Client: The target is a bacterial glutathione S-transferase N-terminal domain-containing protein.
Target sequence: MLELYQFEECPYSTQVRLKMSEWEIDYVLRNVSKLKPKRRRLKKVSGQTGVPTLIDSGRNVIIPGDEKKIIAYLRKHYRPTSIY
Starting antibody Fv: VH: EVKLHQSGAELVNPGASVKISCKAPGYDFRYFFLEWVKQRPGHGLEWIGEIDPEDGTTNYNEKFKDKATFTADTSSNTAYMQLSSLTSDDSAVYYCAKGLSDYWGQGTTVTVSS VL: DIELTQSPSSMYASLGERVTITCKASQDVEDFVNWFQQKPGKSPKTLIYHANKLADGVPSRFSGSGSGQDYSLIISSLEFEDMGIYYCLQKDDPPPTFGGGTKLELK

Predicted structure:
Amino acid sequence: MLELYQFEECPYSTQVRLKMSEWEIDYVLRNVSKLKPKRRRLKKVSGQTGVPTLIDSGRNVIIPGDEKKIIAYLRKHYRPTSIY
Amino acid sequence: EVKLHQSGAELVNPGASVKISCKAPGYDFRYFFLEWVKQRPGHGLEWIGEIDPEDGTTNYNEKFKDKATFTADTSSNTAYMQLSSLTSDDSAVYYCAKGLSDYWGQGTTVTVSS
Amino acid sequence: DIELTQSPSSMYASLGERVTITCKASQDVEDFVNWFQQKPGKSPKTLIYHANKLADGVPSRFSGSGSGQDYSLIISSLEFEDMGIYYCLQKDDPPPTFGGGTKLELK
């Protein structure tokens, strides 16, 4: 299962959401506070508070706070190989 | 496997200070809290506190806020804990850990002479 | 601070026996409980995280269960290498706190 921890106004989170939409990737959107100290659940599940954070529980992968690394990961493992 | 590498054992006088290092190669050091834990002989484990290496944010256990000071150097992937005003109660094994996970340092024994 | 009470504080068990170690929290910790194994002279090793998730490389004979205030570590069939001290940790409410430990020895 893919989870994306983010807040809506974050431009880096938006870059990830746009690629997930383009590649038709299903995911659970996990909203967090704009204020880093208030991201308690994200800290508990990932050991950090950066956004966007991708968690791929099926592969035991956590990609914190780096939209470029997240997009590269999704491109490698989840991008469809053909588009009609 | 990722392992944290801590500095060697310390024998120190009461009232002195000691600085323990924790090198964290093999993962993106900037993005995870680095935790510090105390273990006394015959006692359990106590969380001392943590540092976010990205911005230097620290969170201290209230019991240790006047004892421990954390810093981090992202250019060397190294975290530091300074213990001040040492007493015999500070004699312990000190661990660093990535997010209280399977990535723990080997421990640093501090012995405060009487 | 949240107190974690482990039971038993020590125990003897035979090879192949099912072992259960319990951890009771002073309040609901919402499944944010980890279990560690520590062998003499070694660092702690994570066995279970988030109450019931097996850490990478940990044998499947280890499992975790529980919710709310009551959590358990289970070893389905004890092996010689499982000797050591076991700790629970809560990371729901700061500061993170550890249980007092359970020493597991072979008969």

Consultant: All structures and effects on binding here are a model's predictions, presumably reasonable but not measured.

Client: What does H:F33W do?

Consultant: Numbering runs sequentially along each chain, with H: for heavy, L: for light and no prefix for the target. H:F33, in CDR-H1, lies against K43 and Q48, and its backbone hydrogen-bonds to that of G47. The substitution is predicted to impair binding. No reliable pose emerges, so the cause is unclear, though this parent sequence may not accommodate the larger ring.

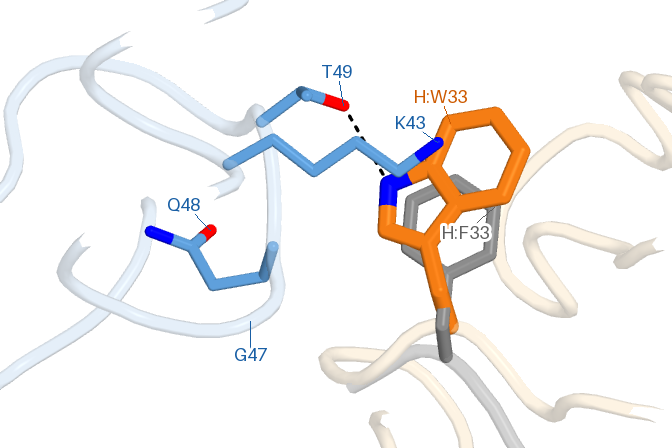
H:F33W near target K43, G47, Q48 and T49, with the old side chain gray, the new one orange and target residues blue. Dashes in these pictures mark polar contacts in a single prediction; some don't hold up in repeat predictions, and the text doesn't count them.

Client: What about H:Y31G/H:F32M/L:F32R/L:D92G?

Consultant: H:Y31 and H:F32 rest on P64, the latter also on Q48. L:F32 covers K44 and V45, while L:D92 holds K44 by a salt bridge and a backbone hydrogen bond. The variant is a predicted loss, with no trustworthy pose. Giving up aromatic surface and a charge pair together is plausibly costly, but no single substitution can be blamed.

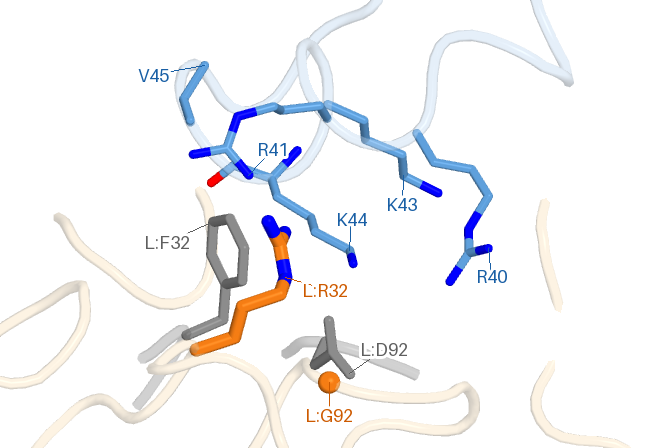
L:F32R/L:D92G overlaid on the parent pose, with target R40, R41, K43, K44 and V45.

Client: And H:F33W/L:K91Y?

Consultant: H:F33 sits by K43, G47 and Q48. L:K91, in CDR-L3, leans on K44 and hydrogen-bonds to its backbone. The pair comes out behind in the prediction. The placement is too uncertain to read contacts from, but the light-chain tyrosine evidently does not rescue the tryptophan here.

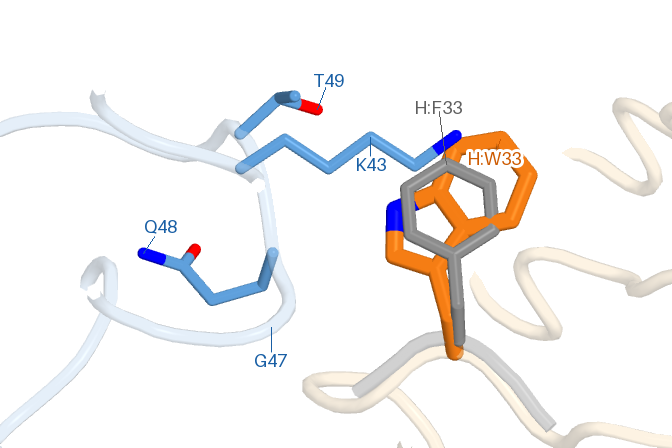
H:F33W beside target K43, G47, Q48 and T49.

Client: How does H:F33W/H:L34M fare?

Consultant: This changes the same ring against K43 and Q48, plus its neighbor H:L34, which has no consistent target contact. The calculation disfavors it. Again the complex is poorly defined, and the parent sequence remains the starting one.

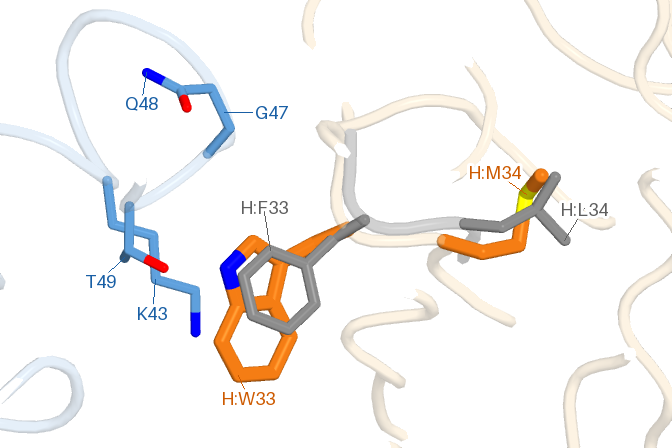
H:F33W/H:L34M with target K43, G47, Q48 and T49.

Client: What happens with H:F32M/L:D92W?

Consultant: H:F32 contacts Q48 and P64, and L:D92 pairs with K44. The predicted effect is negative. There is no dependable pose, so I can only infer that losing the flat ring, the acid or both matters.

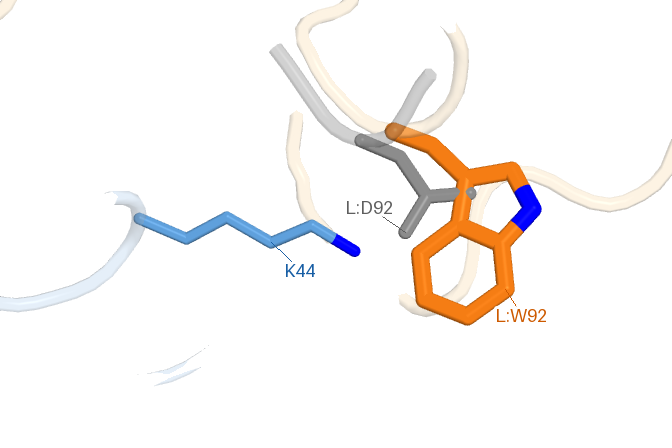
L:D92W overlaid on the parent pose near target K44.

Client: What about H:F33W/H:L100N/H:D102R/L:K91Y?

Consultant: H:F33 contacts K43, G47 and Q48, and L:K91 contacts K44. H:L100 and H:D102, in CDR-H3, have no steady partners. This variant is predicted to improve binding and becomes the parent sequence.

H:W33 keeps the old contacts and adds packing and a hydrogen bond with T49. H:N100 hydrogen-bonds to the backbone of K43 and K44, H:R102 grazes I62, and L:Y91 rests against K44. H:F32 also reaches G47, although the H:D28 salt bridge to K69 and the L:D56 hydrogen bond to N60 disappear. Since H:F33W/L:K91Y alone is disfavored, the CDR-H3 pair makes the difference, perhaps because the asparagine anchors the target helix.

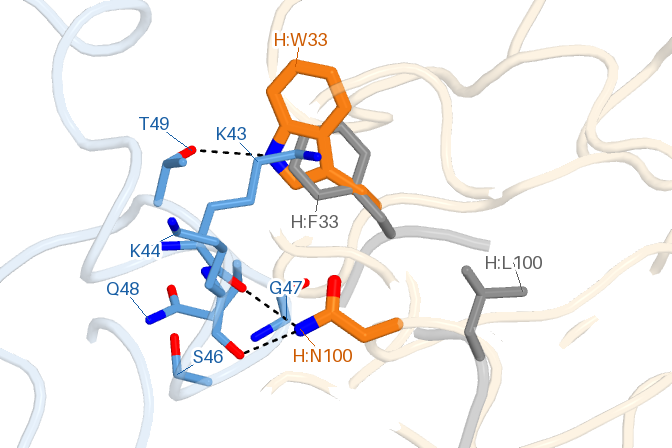
H:F33W/H:L100N with target K43, K44, S46, G47, Q48 and T49.

Client: And H:L34M/H:S101F?

Consultant: Neither old residue touches the target consistently. The result is a predicted gain, and both substitutions are carried forward. The new side chains make no steady contact either, but H:Y27 now settles against P64. They may shape the heavy-chain loops from within, though the contacts neither establish this nor separate their roles.

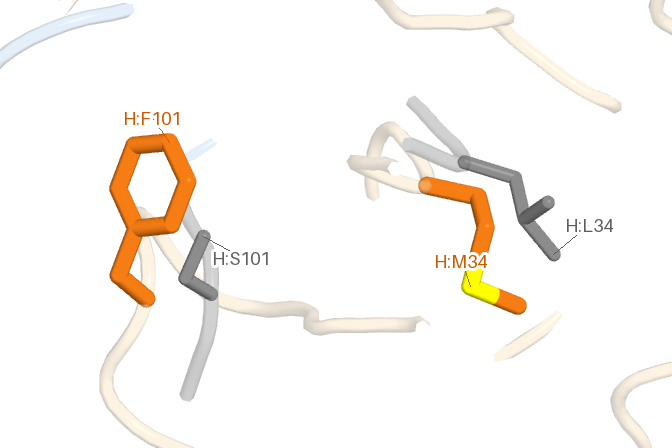
H:L34M/H:S101F, with no target residue close enough to be drawn.

Client: What does L:F32S do?

Consultant: L:F32, in CDR-L1, lies across K44 and V45 on a target helix. Serine comes out behind in the prediction. It only brushes K44, and a new salt bridge from L:E30 to that lysine does not compensate. The ring probably matters because it covers the valine and the hydrocarbon stem of the lysine.

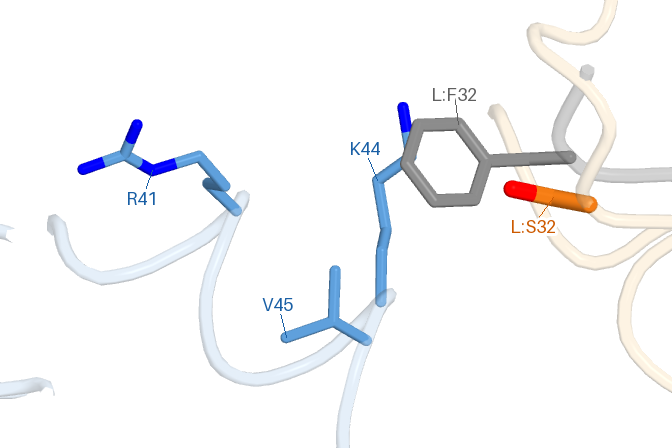
L:F32S near target R41, K44 and V45.

Client: How about L:P94L?

Consultant: L:P94, in CDR-L3, just skims R40. Predicted binding is essentially unchanged, so the parent sequence keeps proline. Leucine fits more closely against R40, H:W33 packs against T49, H:E35 forms a salt bridge with K43, and the L:D92 backbone hydrogen-bonds to K44. These added contacts do not explain the flat result.

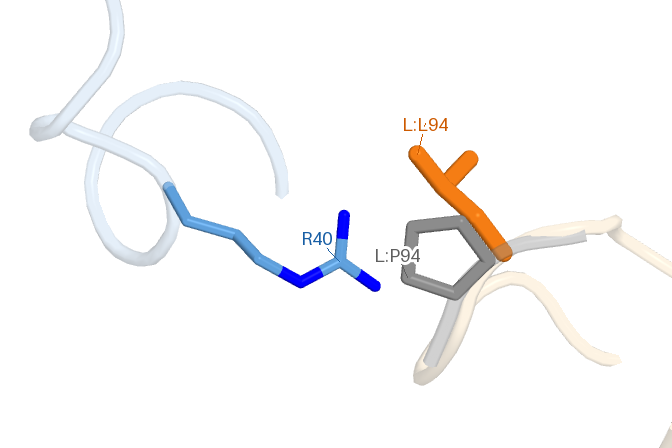
L:P94L beside target R40.

Client: What if we revert with H:W33F/L:Y91K?

Consultant: H:W33 lies against K43 and Q48 and hydrogen-bonds to G47 and T49, while L:Y91 now touches K44 only lightly. The reversal is disfavored by the calculation. Phenylalanine keeps the other contacts but cannot hydrogen-bond to T49, and L:K91 stays marginal. H:N100 gains contact with G47 and L:D92 a backbone bond to K44, but H:N100 loses its bond to K43 and H:F32 leaves G47. So the tryptophan and tyrosine, as a pair, appear useful once the surrounding loops have changed.

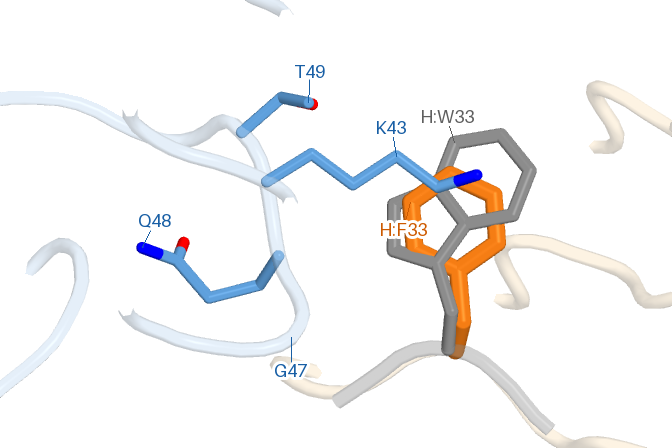
H:W33F with target K43, G47, Q48 and T49.

Client: And H:N100D?

Consultant: H:N100 hydrogen-bonds to the backbone of K43 and K44, near the end of their helix. Aspartate is predicted to impair binding. It makes only glancing contact with S46 and G47, while H:Y27 loses P64 and K69, and H:F32 loses G47. The likely reason is that the asparagine amide donates hydrogen bonds to backbone carbonyls, which a similarly sized carboxylate cannot do. Negative charge does not suit every spot on this basic surface.

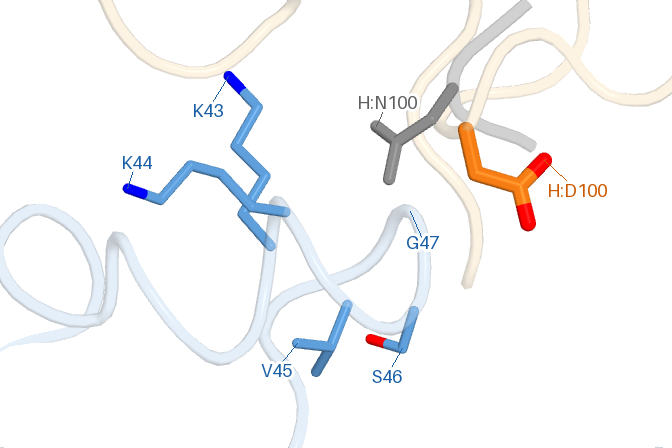
H:N100D near target K43, K44, V45, S46 and G47.

Client: What about L:F32R by itself?

Consultant: The phenylalanine covers K44 and V45. The predicted effect of replacing it is negative. Arginine still lies along K44, but it gives up V45 and brings a positive charge close to the lysine, and an added backbone bond from L:D92 to K44 is not enough. Together with the serine variant, this suggests a need for uncharged, hydrophobic bulk.

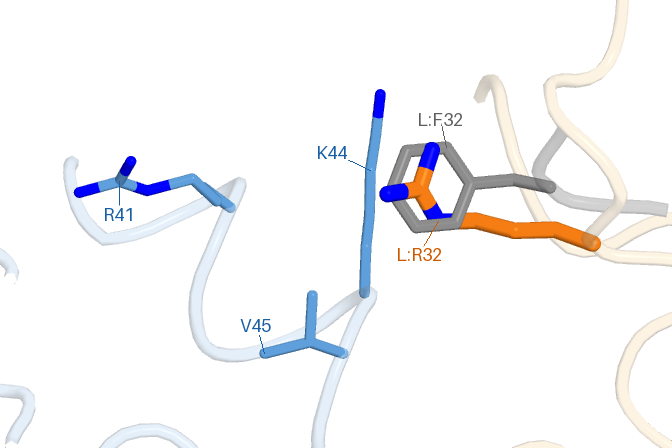
L:F32R with target R41, K44 and V45.

Client: How does H:Y27R/L:F32L/L:Y91W/L:D92L fare?

Consultant: H:Y27 rests on P64 and K69, L:F32 on K44 and V45, and L:Y91 lightly on K44. L:D92 has a salt bridge to K44 and a backbone hydrogen bond to R40. This is a large predicted loss, and no credible pose remains. Arginine near K69 may be repelled, and the light-chain substitutions rework the surroundings of K44 while removing its acidic partner. Their individual shares are unknown.

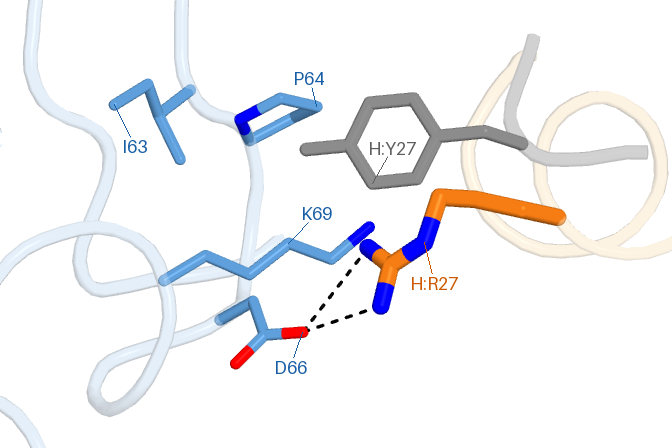
H:Y27R near target I63, P64, D66 and K69.

Client: And H:Y27L?

Consultant: H:Y27, in CDR-H1, lies against P64 and K69. The prediction puts leucine about level with it, and the parent sequence stays as it is. Leucine leaves P64 and scarcely reaches K69, which suggests that the ring's packing contributes little in this setting.

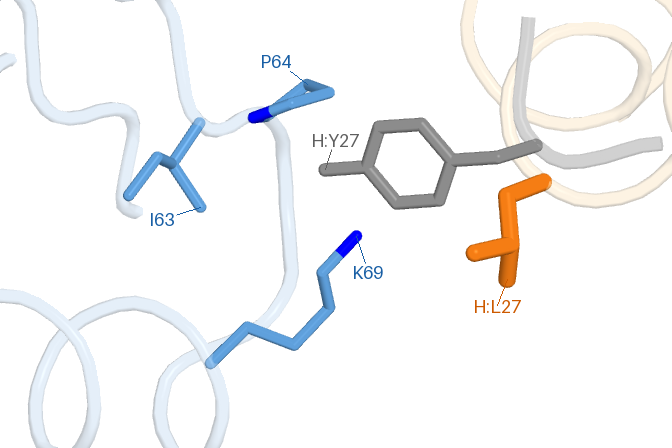
H:Y27L beside target I63, P64 and K69.

Client: What does H:G99I do?

Consultant: H:G99, in CDR-H3, has no side chain and no lasting target contact. Isoleucine is favored by the calculation and joins the parent sequence. It touches S46, G47 and I62 lightly, and H:F32 now packs against I62 too. The branched side chain may fill a gap, support that ring or stiffen the loop.

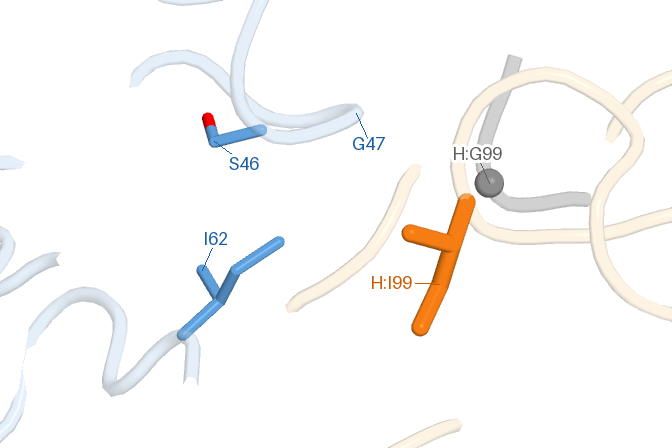
H:G99I with target S46, G47 and I62.

Client: What about H:Y27F/H:D52E/L:Y49K/L:K53H?

Consultant: H:Y27 contacts P64 and K69 and now also hydrogen-bonds to the P64 backbone. H:D52, in CDR-H2, pairs with K36, framework residue L:Y49 hydrogen-bonds to N60, and L:K53 grazes S57. The combination comes out behind in the prediction.

H:F27 keeps the packing without the hydrogen bond. H:E52 retains K36 and bonds to T49, while H:W33 loses its own T49 bond and H:Y31 loses G65. L:K49 still reaches N60, and L:H53 has no steady partner. The longer acid may compete with the tryptophan for T49, but this variant cannot isolate that effect.

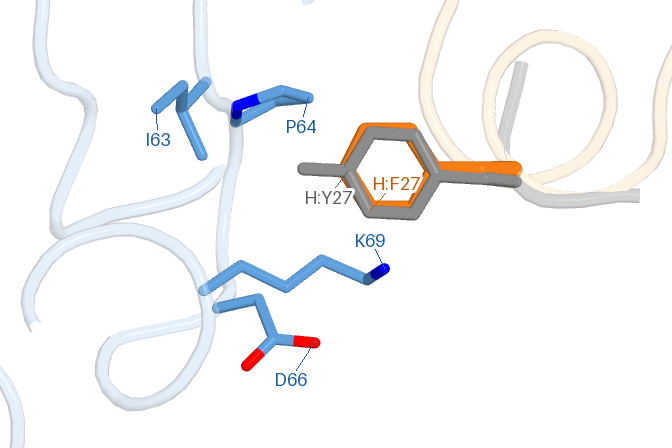
H:Y27F near target I63, P64, D66 and K69.

Client: And H:R102V/L:Y91I?

Consultant: H:R102 brushes V45 and I62, and L:Y91 brushes K44. The pair is predicted to impair binding. Valine loses touch with the target, while isoleucine keeps a faint contact with K44. Such small changes explain little, so the larger residues may instead support the loops or the junction between the chains.

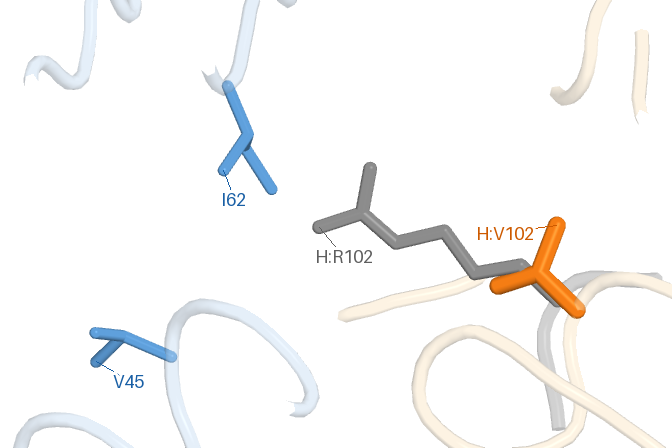
H:R102V with target V45 and I62.

Client: Which design is best overall?

Consultant: It is the parent sequence carrying H:F33W/H:L34M/H:G99I/H:L100N/H:S101F/H:D102R/L:K91Y. It comes out far ahead of the start in the prediction, with moderate confidence in its modelled interface.
Final sequence: VH: EVKLHQSGAELVNPGASVKISCKAPGYDFRYFWMEWVKQRPGHGLEWIGEIDPEDGTTNYNEKFKDKATFTADTSSNTAYMQLSSLTSDDSAVYYCAKINFRYWGQGTTVTVSS VL: DIELTQSPSSMYASLGERVTITCKASQDVEDFVNWFQQKPGKSPKTLIYHANKLADGVPSRFSGSGSGQDYSLIISSLEFEDMGIYYCLQYDDPPPTFGGGTKLELK

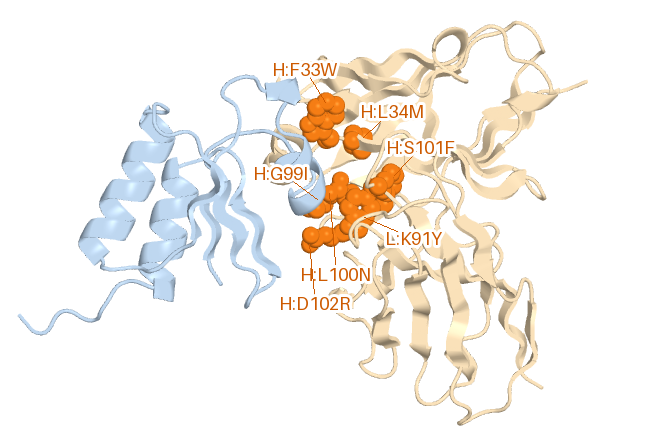
The whole final complex, with the target pale blue, the binder pale orange and side chains that differ from the start as orange spheres.

Client: What does this target want from a binder?

Consultant: The predictions favor a grip centered on the stretch from K43 to T49. That means a hydrogen-bond donor, asparagine, at H:100 for the K43 and K44 backbone, and a hydrophobic ring at L:32 over K44 and V45. Tryptophan at H:33 reaches T49, but is favored only in variants with the altered CDR-H3, alongside L:Y91. Isoleucine is preferred to glycine at H:99, beside the aromatic H:F32, which spans from S46 across to I62 and P64.

Around this center, the best model has acids facing basic residues: H:E50 with K43, H:D52 and H:D55 with K36, L:D92 with K44 and L:D93 with R40. H:Y27 and H:Y31 cover P64, and L:Y49 bonds to N60, although most of these positions are not tested singly. H:27 and L:94 each tolerate leucine in the settings tried.

The predictions argue against an acid at H:100 and against a small polar or positively charged residue at L:32. They also disfavor every combination that removes the acid at L:92, and they caution against trimming H:R102 and L:Y91 together, however light their contacts look.